# Editing a nanobody against the acid stress chaperone HdeA

The target is HdeA from Enterobacterales: MKKTLFTSIIVMSLMSASAFAATNAKPVSQWTCEDFLAIDDAFYPTAIGAAEIITQKGKVEDPTLDISGIETSTPLIVEACEKAPKESFIQKVEAHLKKM

The starting nanobody binder, numbered sequentially rather than by an antibody scheme: QVQLVESGGGLVQPGGSLRLSCAASGFDFSKHAMNWVRQPPGKGLEWVSDIRAYTDSKTYADSVEGRFTIIRDNDKKMVYLQMTSLKTEDTAVYYCARGGAGRGPDERLLFLDYEGQGTQVTVSS

Structure prediction before any mutation:
Amino acid sequence: MKKTLFTSIIVMSLMSASAFAATNAKPVSQWTCEDFLAIDDAFYPTAIGAAEIITQKGKVEDPTLDISGIETSTPLIVEACEKAPKESFIQKVEAHLKKM
Amino acid sequence: QVQLVESGGGLVQPGGSLRLSCAASGFDFSKHAMNWVRQPPGKGLEWVSDIRAYTDSKTYADSVEGRFTIIRDNDKKMVYLQMTSLKTEDTAVYYCARGGAGRGPDERLLFLDYEGQGTQVTVSS
């Protein structure tokens, strides 16, 4: 019998591009903490970095990323978002960056 | 090379306890949500539990809540499943898996990107 277990998960992994591109059409500036928490954990620093750039808009002509600062703050921002799922993600990130 | 190696399965009686282990290597373990999934005989995969990367927040399938505990150890790159009050319905091959997109139990299976070889748990009198 060669009817192997369909590791349908591998096939679904080939559809991962659609998971990143199509299902998250909401602008990051409009995300609640719930929206942020629903993404893959591995991309939490990426989303926080995007939020960092957004909060610099109109304040800095050529914004920068503090990658090590993002990594350090990621657990704290995730925890803050878990406690306040309905609040603005961008405002949560901005509040945390001011403490740094 | 990503590897997930499960161990700790075996034969136990109903009401018994068992602790499954998963050794992870080849990726930045502390940055990924980890899961246990299982495949009962003649059935498809079932999501059992996950543990989040950054806050160690845990969720469980209704059928195991209160009986199973997921634990992670980032220093040792290990995930455990402590199982108690085992039932014959818990008989399955148990897989450790990586991934975290899609928060509902059914959606979690769609976003798992690596699984180990599995470990057999048999609950039988």

None of these binders was made or assayed, so every structure and binding effect here is a prediction.

## 1. A101G

Binder A101 grazes the target's A38 and D40. What happens when A101G removes its methyl group?

The predicted effect is positive, and this design becomes the current lead. The binder settles differently, with G101 also brushing target I39. Glycine's small size or flexibility may help the loop fit this stretch.

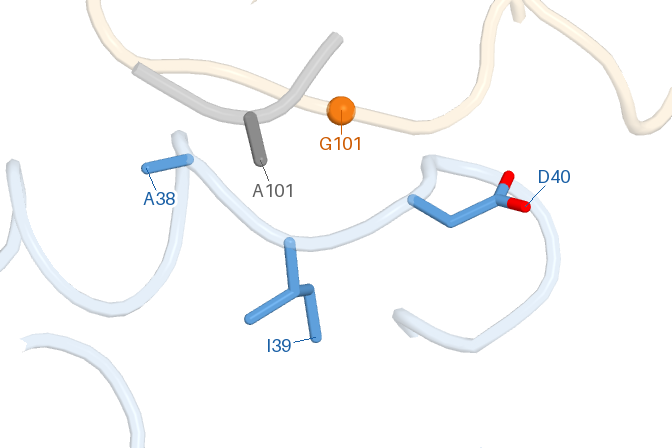
A101G beside target A38, I39 and D40, with the old side chain gray, the new one orange and target residues blue. Each close-up shows one of several predicted models, with close polar atoms joined by dashes; the discussion ignores those that don't recur across predictions.

## 2. L110P

Binder L110 rests against target I10. How does L110P fare?

It has a negative predicted effect and is dropped. P110 only skims target L14. Binder G102 moves its backbone hydrogen bond from target A38 to L37, and binder R103 loses its salt bridge to target D35. Proline restricts the backbone, which may distort the loop.

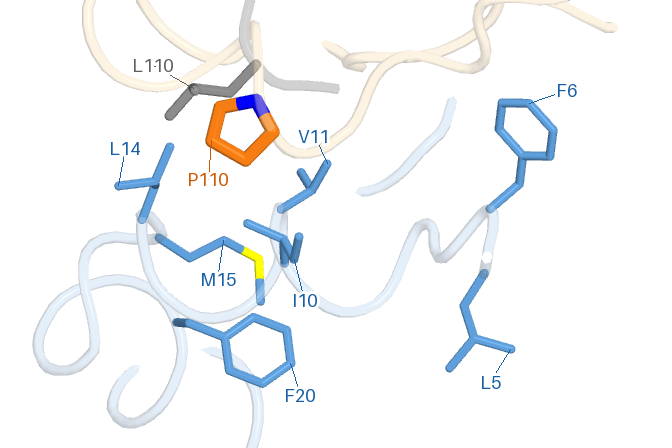
L110P, with target residues including I10, L14 and F20.

## 3. G99N

Binder G99 lightly contacts target D40. Does adding a polar side chain with G99N matter?

The predicted effect is neutral, so glycine stays. Despite some repositioning, N99 makes the same faint contact. The amide apparently fits without finding a useful partner.

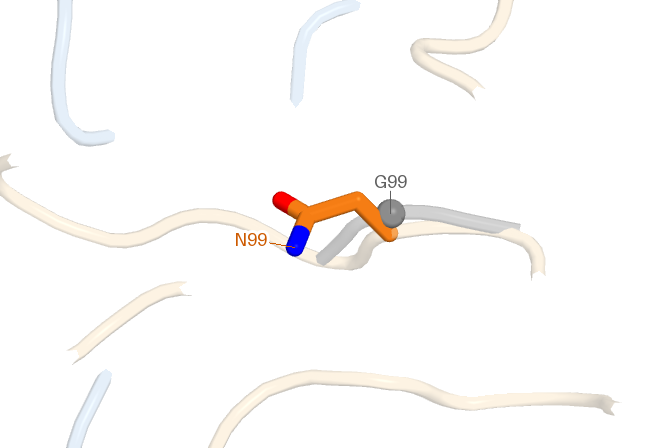
G99N, with the old binder overlaid on the new pose and no target residue near enough to draw.

## 4. K31E and L109Q

Binder K31 shares a backbone hydrogen bond with target A42, while binder L109 has no consistent partner. What follows from combining K31E and L109Q?

The predicted effect is strongly negative, and both are discarded. The binder can no longer be placed reliably. Glutamate may be repelled by target E71, which paired with K31 in the starting design, but this round cannot separate the edits.

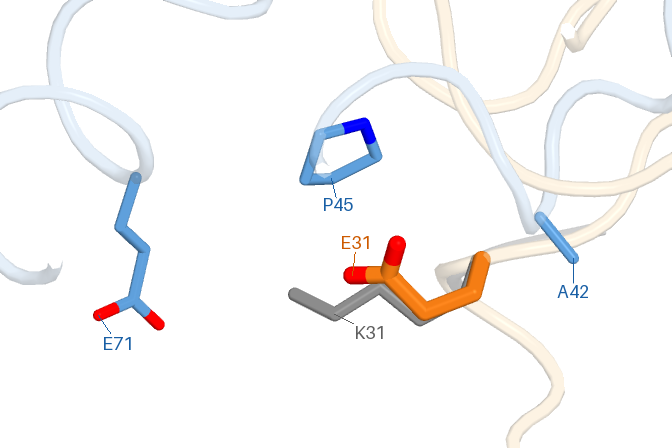
K31E overlaid on the earlier pose, with target A42, P45 and E71.

## 5. K58T

Binder K58 makes no lasting contact with HdeA. What does K58T do?

Its predicted effect is positive, and it joins the current lead. T58 has no regular partner either, but the binder repositions. Its R52 gives up a salt bridge to target D41 and a hydrogen bond to the target's L37 backbone. It now lies against target Y44 and E82, forming a salt bridge with the latter. The benefit may therefore be indirect.

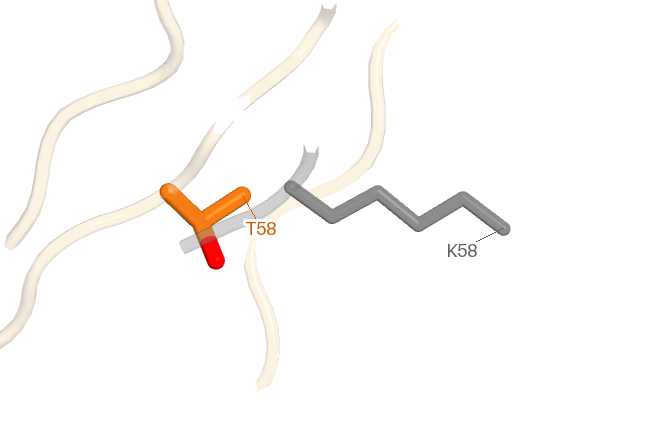
K58T, with no target residue within drawing range.

## 6. R52Y

Binder R52 now touches target L37, Y44 and E82, with a hydrogen bond to Y44 and the salt bridge to E82. How does an aromatic ring, through R52Y, compare?

The change is strongly negative in the prediction, so arginine stays. No dependable binding arrangement emerges. Tyrosine lacks arginine's charge and flexible reach, which probably suit this partly acidic site.

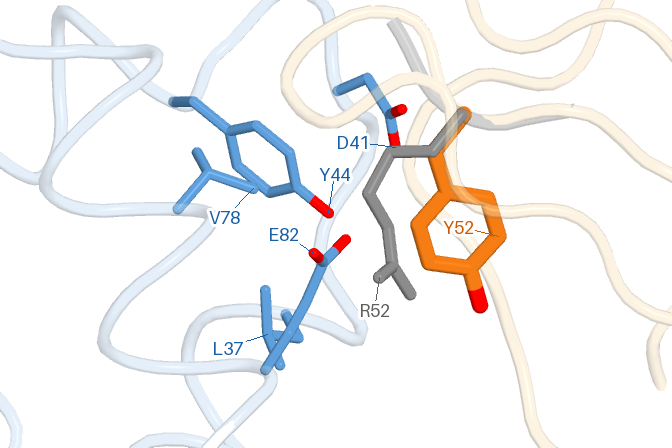
R52Y superimposed on the earlier pose, with target residues including L37, Y44 and E82.

## 7. F111R and L112V

Binder F111 leans on target F20, and binder L112 has no stable contact. What comes of F111R together with L112V?

Together they have a positive predicted effect, and the current lead takes both. In the adjusted pose R111 grazes target A38, while V112 remains without a partner. Arginine may suit the acidic surroundings, but these contacts explain little, and neither edit can be credited alone.

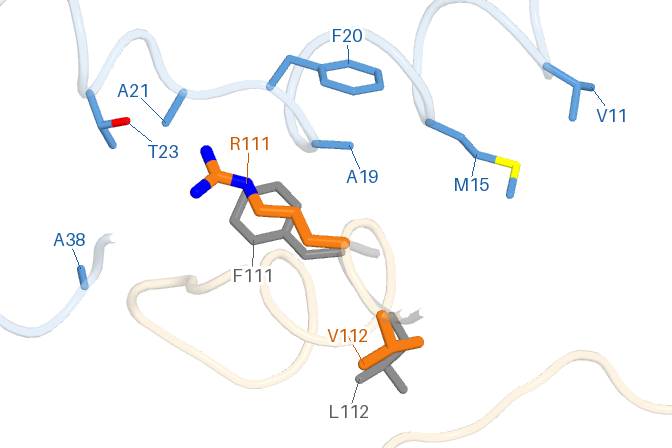
F111R and L112V, with target residues including A19, F20 and A38.

## 8. L110Q

In the current lead, binder L110 has no persistent target contact. What if L110Q makes it polar?

The predicted effect is negligible, and leucine is retained. The binder moves, but Q110 finds no partner either. This suggests that proline's earlier cost came from its backbone constraint, although that edit was made in a different design.

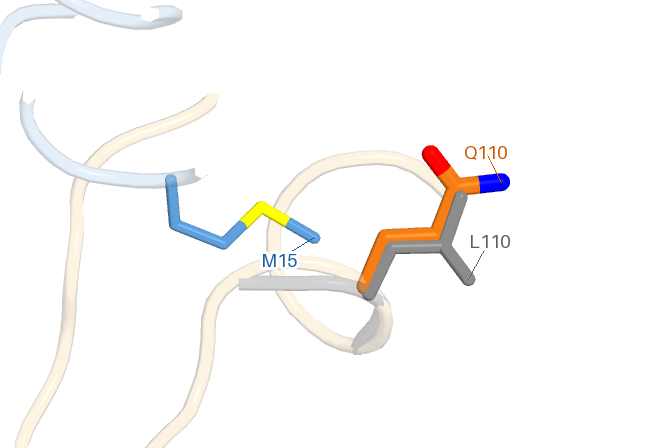
L110Q near target M15, with the old binder overlaid on the new pose.

## 9. G101A

Binder G101 skims target A38, I39 and D40. With other edits now in place, what does restoring alanine through G101A do?

The reversal has a negative predicted effect, so glycine remains. A101 presses on target I39, while binder R52 returns to target D41, losing its E82 salt bridge and its packing against L37 and Y44. Consistent with round 1, even a methyl group here seems to favor a poorer placement.

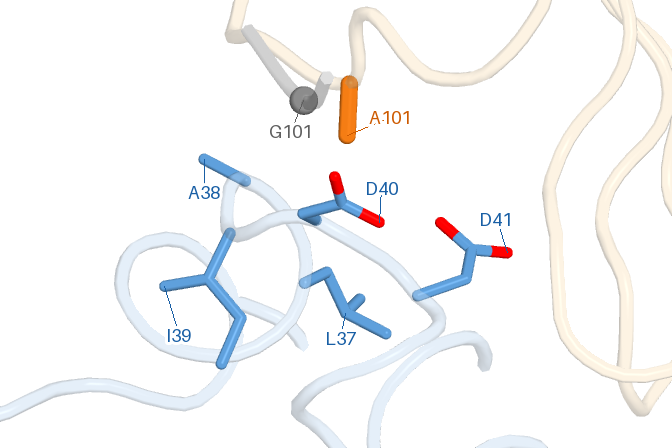
G101A beside target L37 through D41, with the old binder superimposed on the new pose.

## 10. G102Y

Binder G102 hydrogen-bonds to target A38, backbone to backbone. What happens when G102Y adds a large side chain?

A strongly negative predicted effect rules it out. Y102 lies against target A19 and A38, and the backbone bond passes to binder R103. Meanwhile, binder A33 loses its packing with target D41, as does binder R52 with target L37 and Y44. Accommodating the ring probably pulls the rest of the interface out of place.

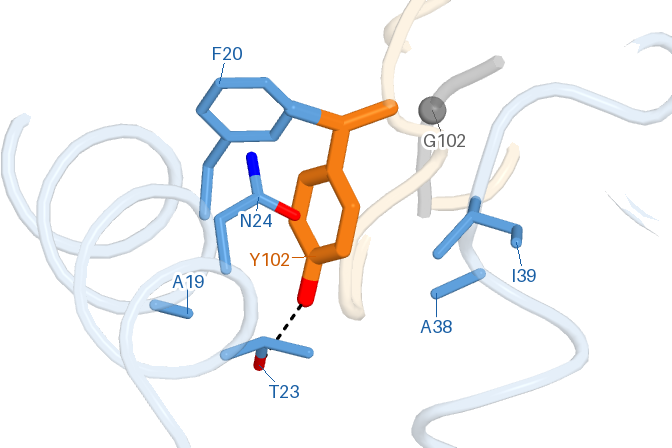
G102Y with target residues including A19 and A38, the old binder overlaid on the new pose.

## 11. K31N

Binder K31 still holds target A42 through its backbone. What difference does K31N make?

Hardly any: the predicted effect is neutral, and lysine stays. N31 keeps the bond as the binder adjusts, plausibly because it involves only backbone atoms. Positive charge therefore seems dispensable here, though tolerance of a negative charge remains in doubt.

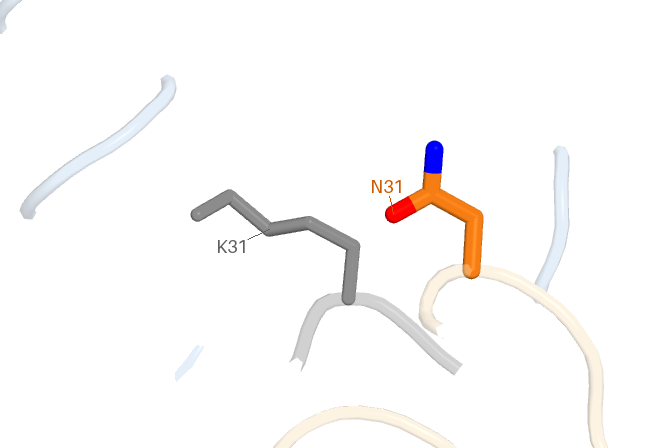
K31N, with no target residue close enough to show.

## 12. G100K and R103H

Binder G100 brushes target D40. Binder R103 sits against target D35 and A38, forming a salt bridge with D35. How do G100K and R103H fare together?

Their predicted effect is roughly neutral, and neither is adopted. K100 only grazes target I39 and D40. H103 keeps the A38 contact and replaces the salt bridge with a hydrogen bond to D35. That bond may suffice, or the edits may offset each other.

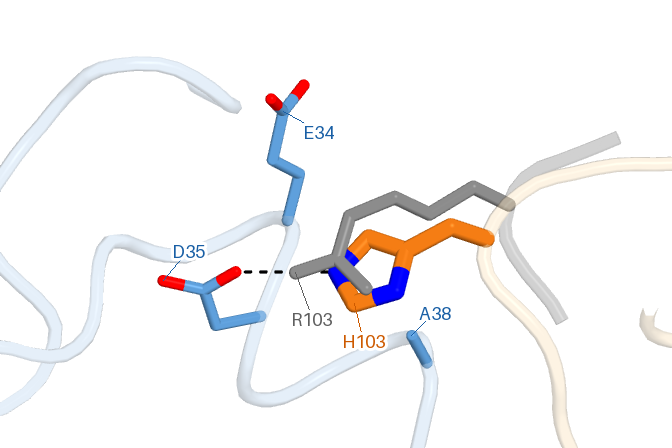
R103H beside target E34, D35 and A38, with the old binder laid over the new pose.

## 13. R52M

Binder R52 combines packing at target L37, Y44 and E82 with polar bonds to Y44 and E82. What about R52M, which offers a flexible but uncharged chain?

The predicted effect is sharply negative, leaving the current lead unchanged. M52 retains only packing against Y44, and binder A33 and A53 no longer nestle against target D41. Taken with the tyrosine result, this suggests that the site needs arginine's charged, hydrogen-bonding tip.

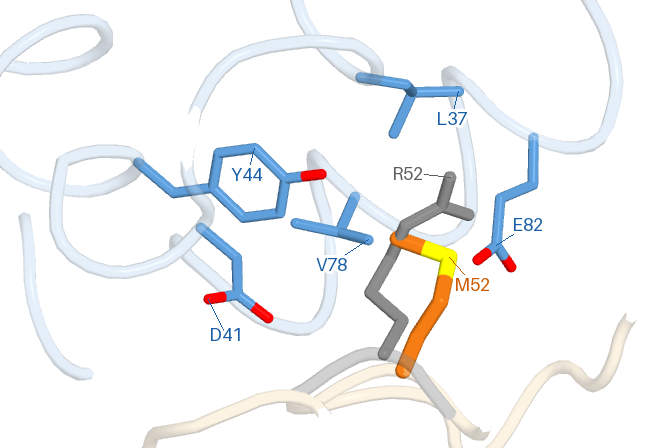
R52M among target L37, D41, Y44, V78 and E82.

## 14. Y54E

Binder Y54 rests on target Y44, T74 and P75. How does the design respond to Y54E?

With a strongly negative predicted effect, the edit is set aside. The variant has no trustworthy placement. Glutamate probably cannot replace the ring's broad contact with tyrosine and proline, and it brings negative charge toward an already acidic surface.

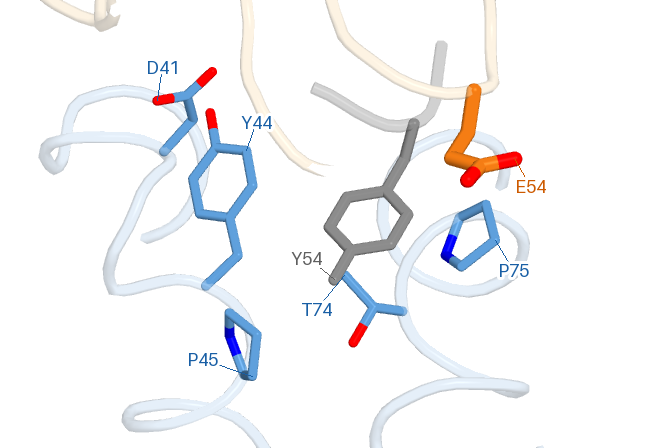
Y54E with target D41, Y44, P45, T74 and P75.

## 15. G99K

Binder G99 still makes glancing contact with target D40. What does a positive charge, introduced by G99K, do here?

Its predicted effect is heavily negative, and glycine is kept. K99 forms a salt bridge with target D41 and a hydrogen bond to the target's I39 backbone, but the binder adopts a different pose. Since asparagine is tolerated, lysine's length or charge may force a rearrangement that costs more than these bonds return.

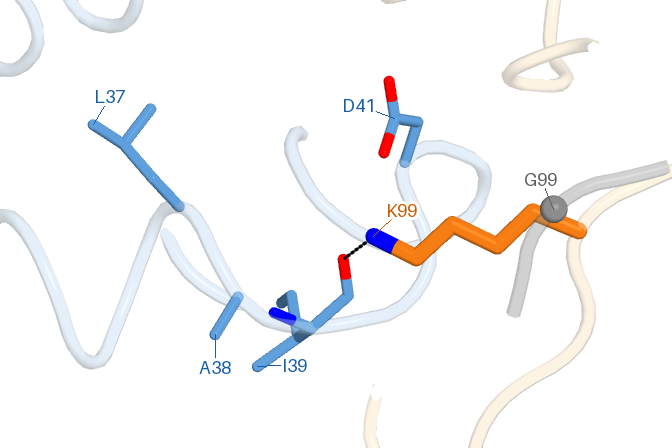
G99K with target L37, A38, I39 and D41, the old binder superimposed on the new pose.

## 16. R52Y

Binder R52 retains its contacts with target L37, Y44 and E82. What does R52Y do now that the current lead includes R111 and V112?

Again the predicted effect is strongly negative, and arginine stays. As in round 6, the binder cannot be positioned with confidence, so the preference for arginine appears to hold in both backgrounds.

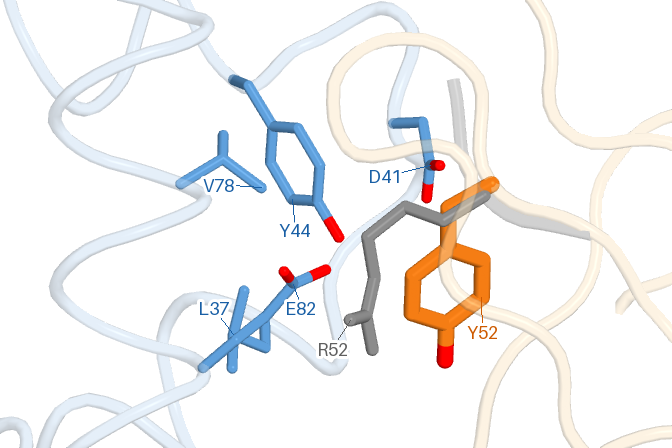
R52Y laid over the earlier pose, with target L37, D41, Y44, V78 and E82.

## 17. A53G

Binder A53 fits against target D41 and hydrogen-bonds to it through the binder's backbone. What does trimming it with A53G do?

This edit is negative in the prediction and is not kept. G53 preserves the hydrogen bond but loses the packing. Binder K31 also trades its backbone bond to target A42 for a salt bridge with target E71. The methyl group likely helps seat the binder around D41.

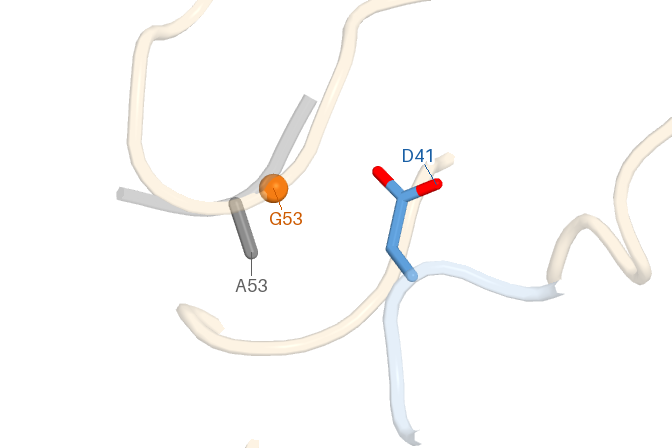
A53G beside target D41.

## 18. A33Y and L110M

Binder A33 also rests against target D41, while binder L110 has no regular partner. What results from pairing A33Y with L110M?

The pair's predicted effect is strongly negative, so neither is carried forward. Y33 contacts target D41 and hydrogen-bonds to both D41 and Y44, while M110 brushes target F6. However, binder K31 and A53 lose their backbone bonds to the target, and binder R52 loses its packing with Y44. Crowding by the new ring is plausible, though neither edit is tested alone.

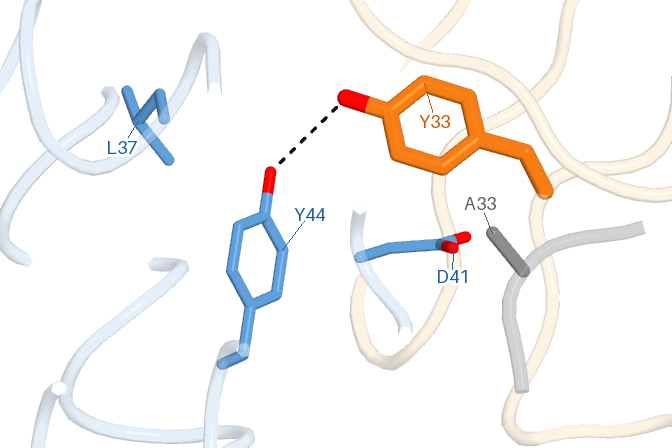
A33Y with target L37, D41 and Y44.

## What HdeA wants from a binder

The best design overall carries K58T, A101G, F111R and L112V. Their combined predicted effect relative to the start is strongly positive, and the interface is modelled with confidence.

Its sequence is: QVQLVESGGGLVQPGGSLRLSCAASGFDFSKHAMNWVRQPPGKGLEWVSDIRAYTDSTTYADSVEGRFTIIRDNDKKMVYLQMTSLKTEDTAVYYCARGGGGRGPDERLLRVDYEGQGTQVTVSS

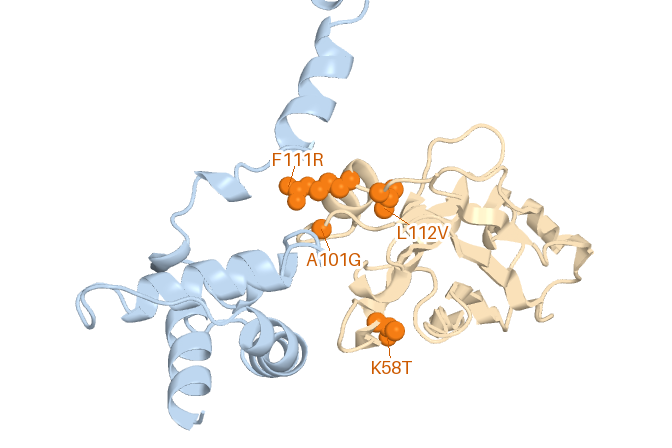
The whole final complex, with the target pale blue, the binder pale orange and side chains that differ from the start as orange spheres.

The predictions favor arginine at binder position 52, spanning target L37, Y44 and E82, and an aromatic ring at 54, lying on target Y44, T74 and P75. The binder's small polar T55 and S57 also hydrogen-bond to target E82, though neither is varied. Binder R103 pairs with target D35, where another hydrogen-bonding side chain may serve.

Along the target's A38 to A42 stretch, the predictions favor small binder residues and backbone bonds: alanine at 53 and probably 33, and glycine at 101 and 102. Binder position 31 bonds through its backbone and accepts lysine or asparagine. Binder T58 and the R111 and V112 pair are favored despite little direct contact.

The binder changes that the predictions disfavor are replacing R52 with an uncharged residue, glutamate at 54 and possibly 31, lysine at 99, proline at 110, and a bulky ring at 102 and possibly 33. A new contact tends to be a poor trade when it displaces those already formed around target D41, Y44 and E82.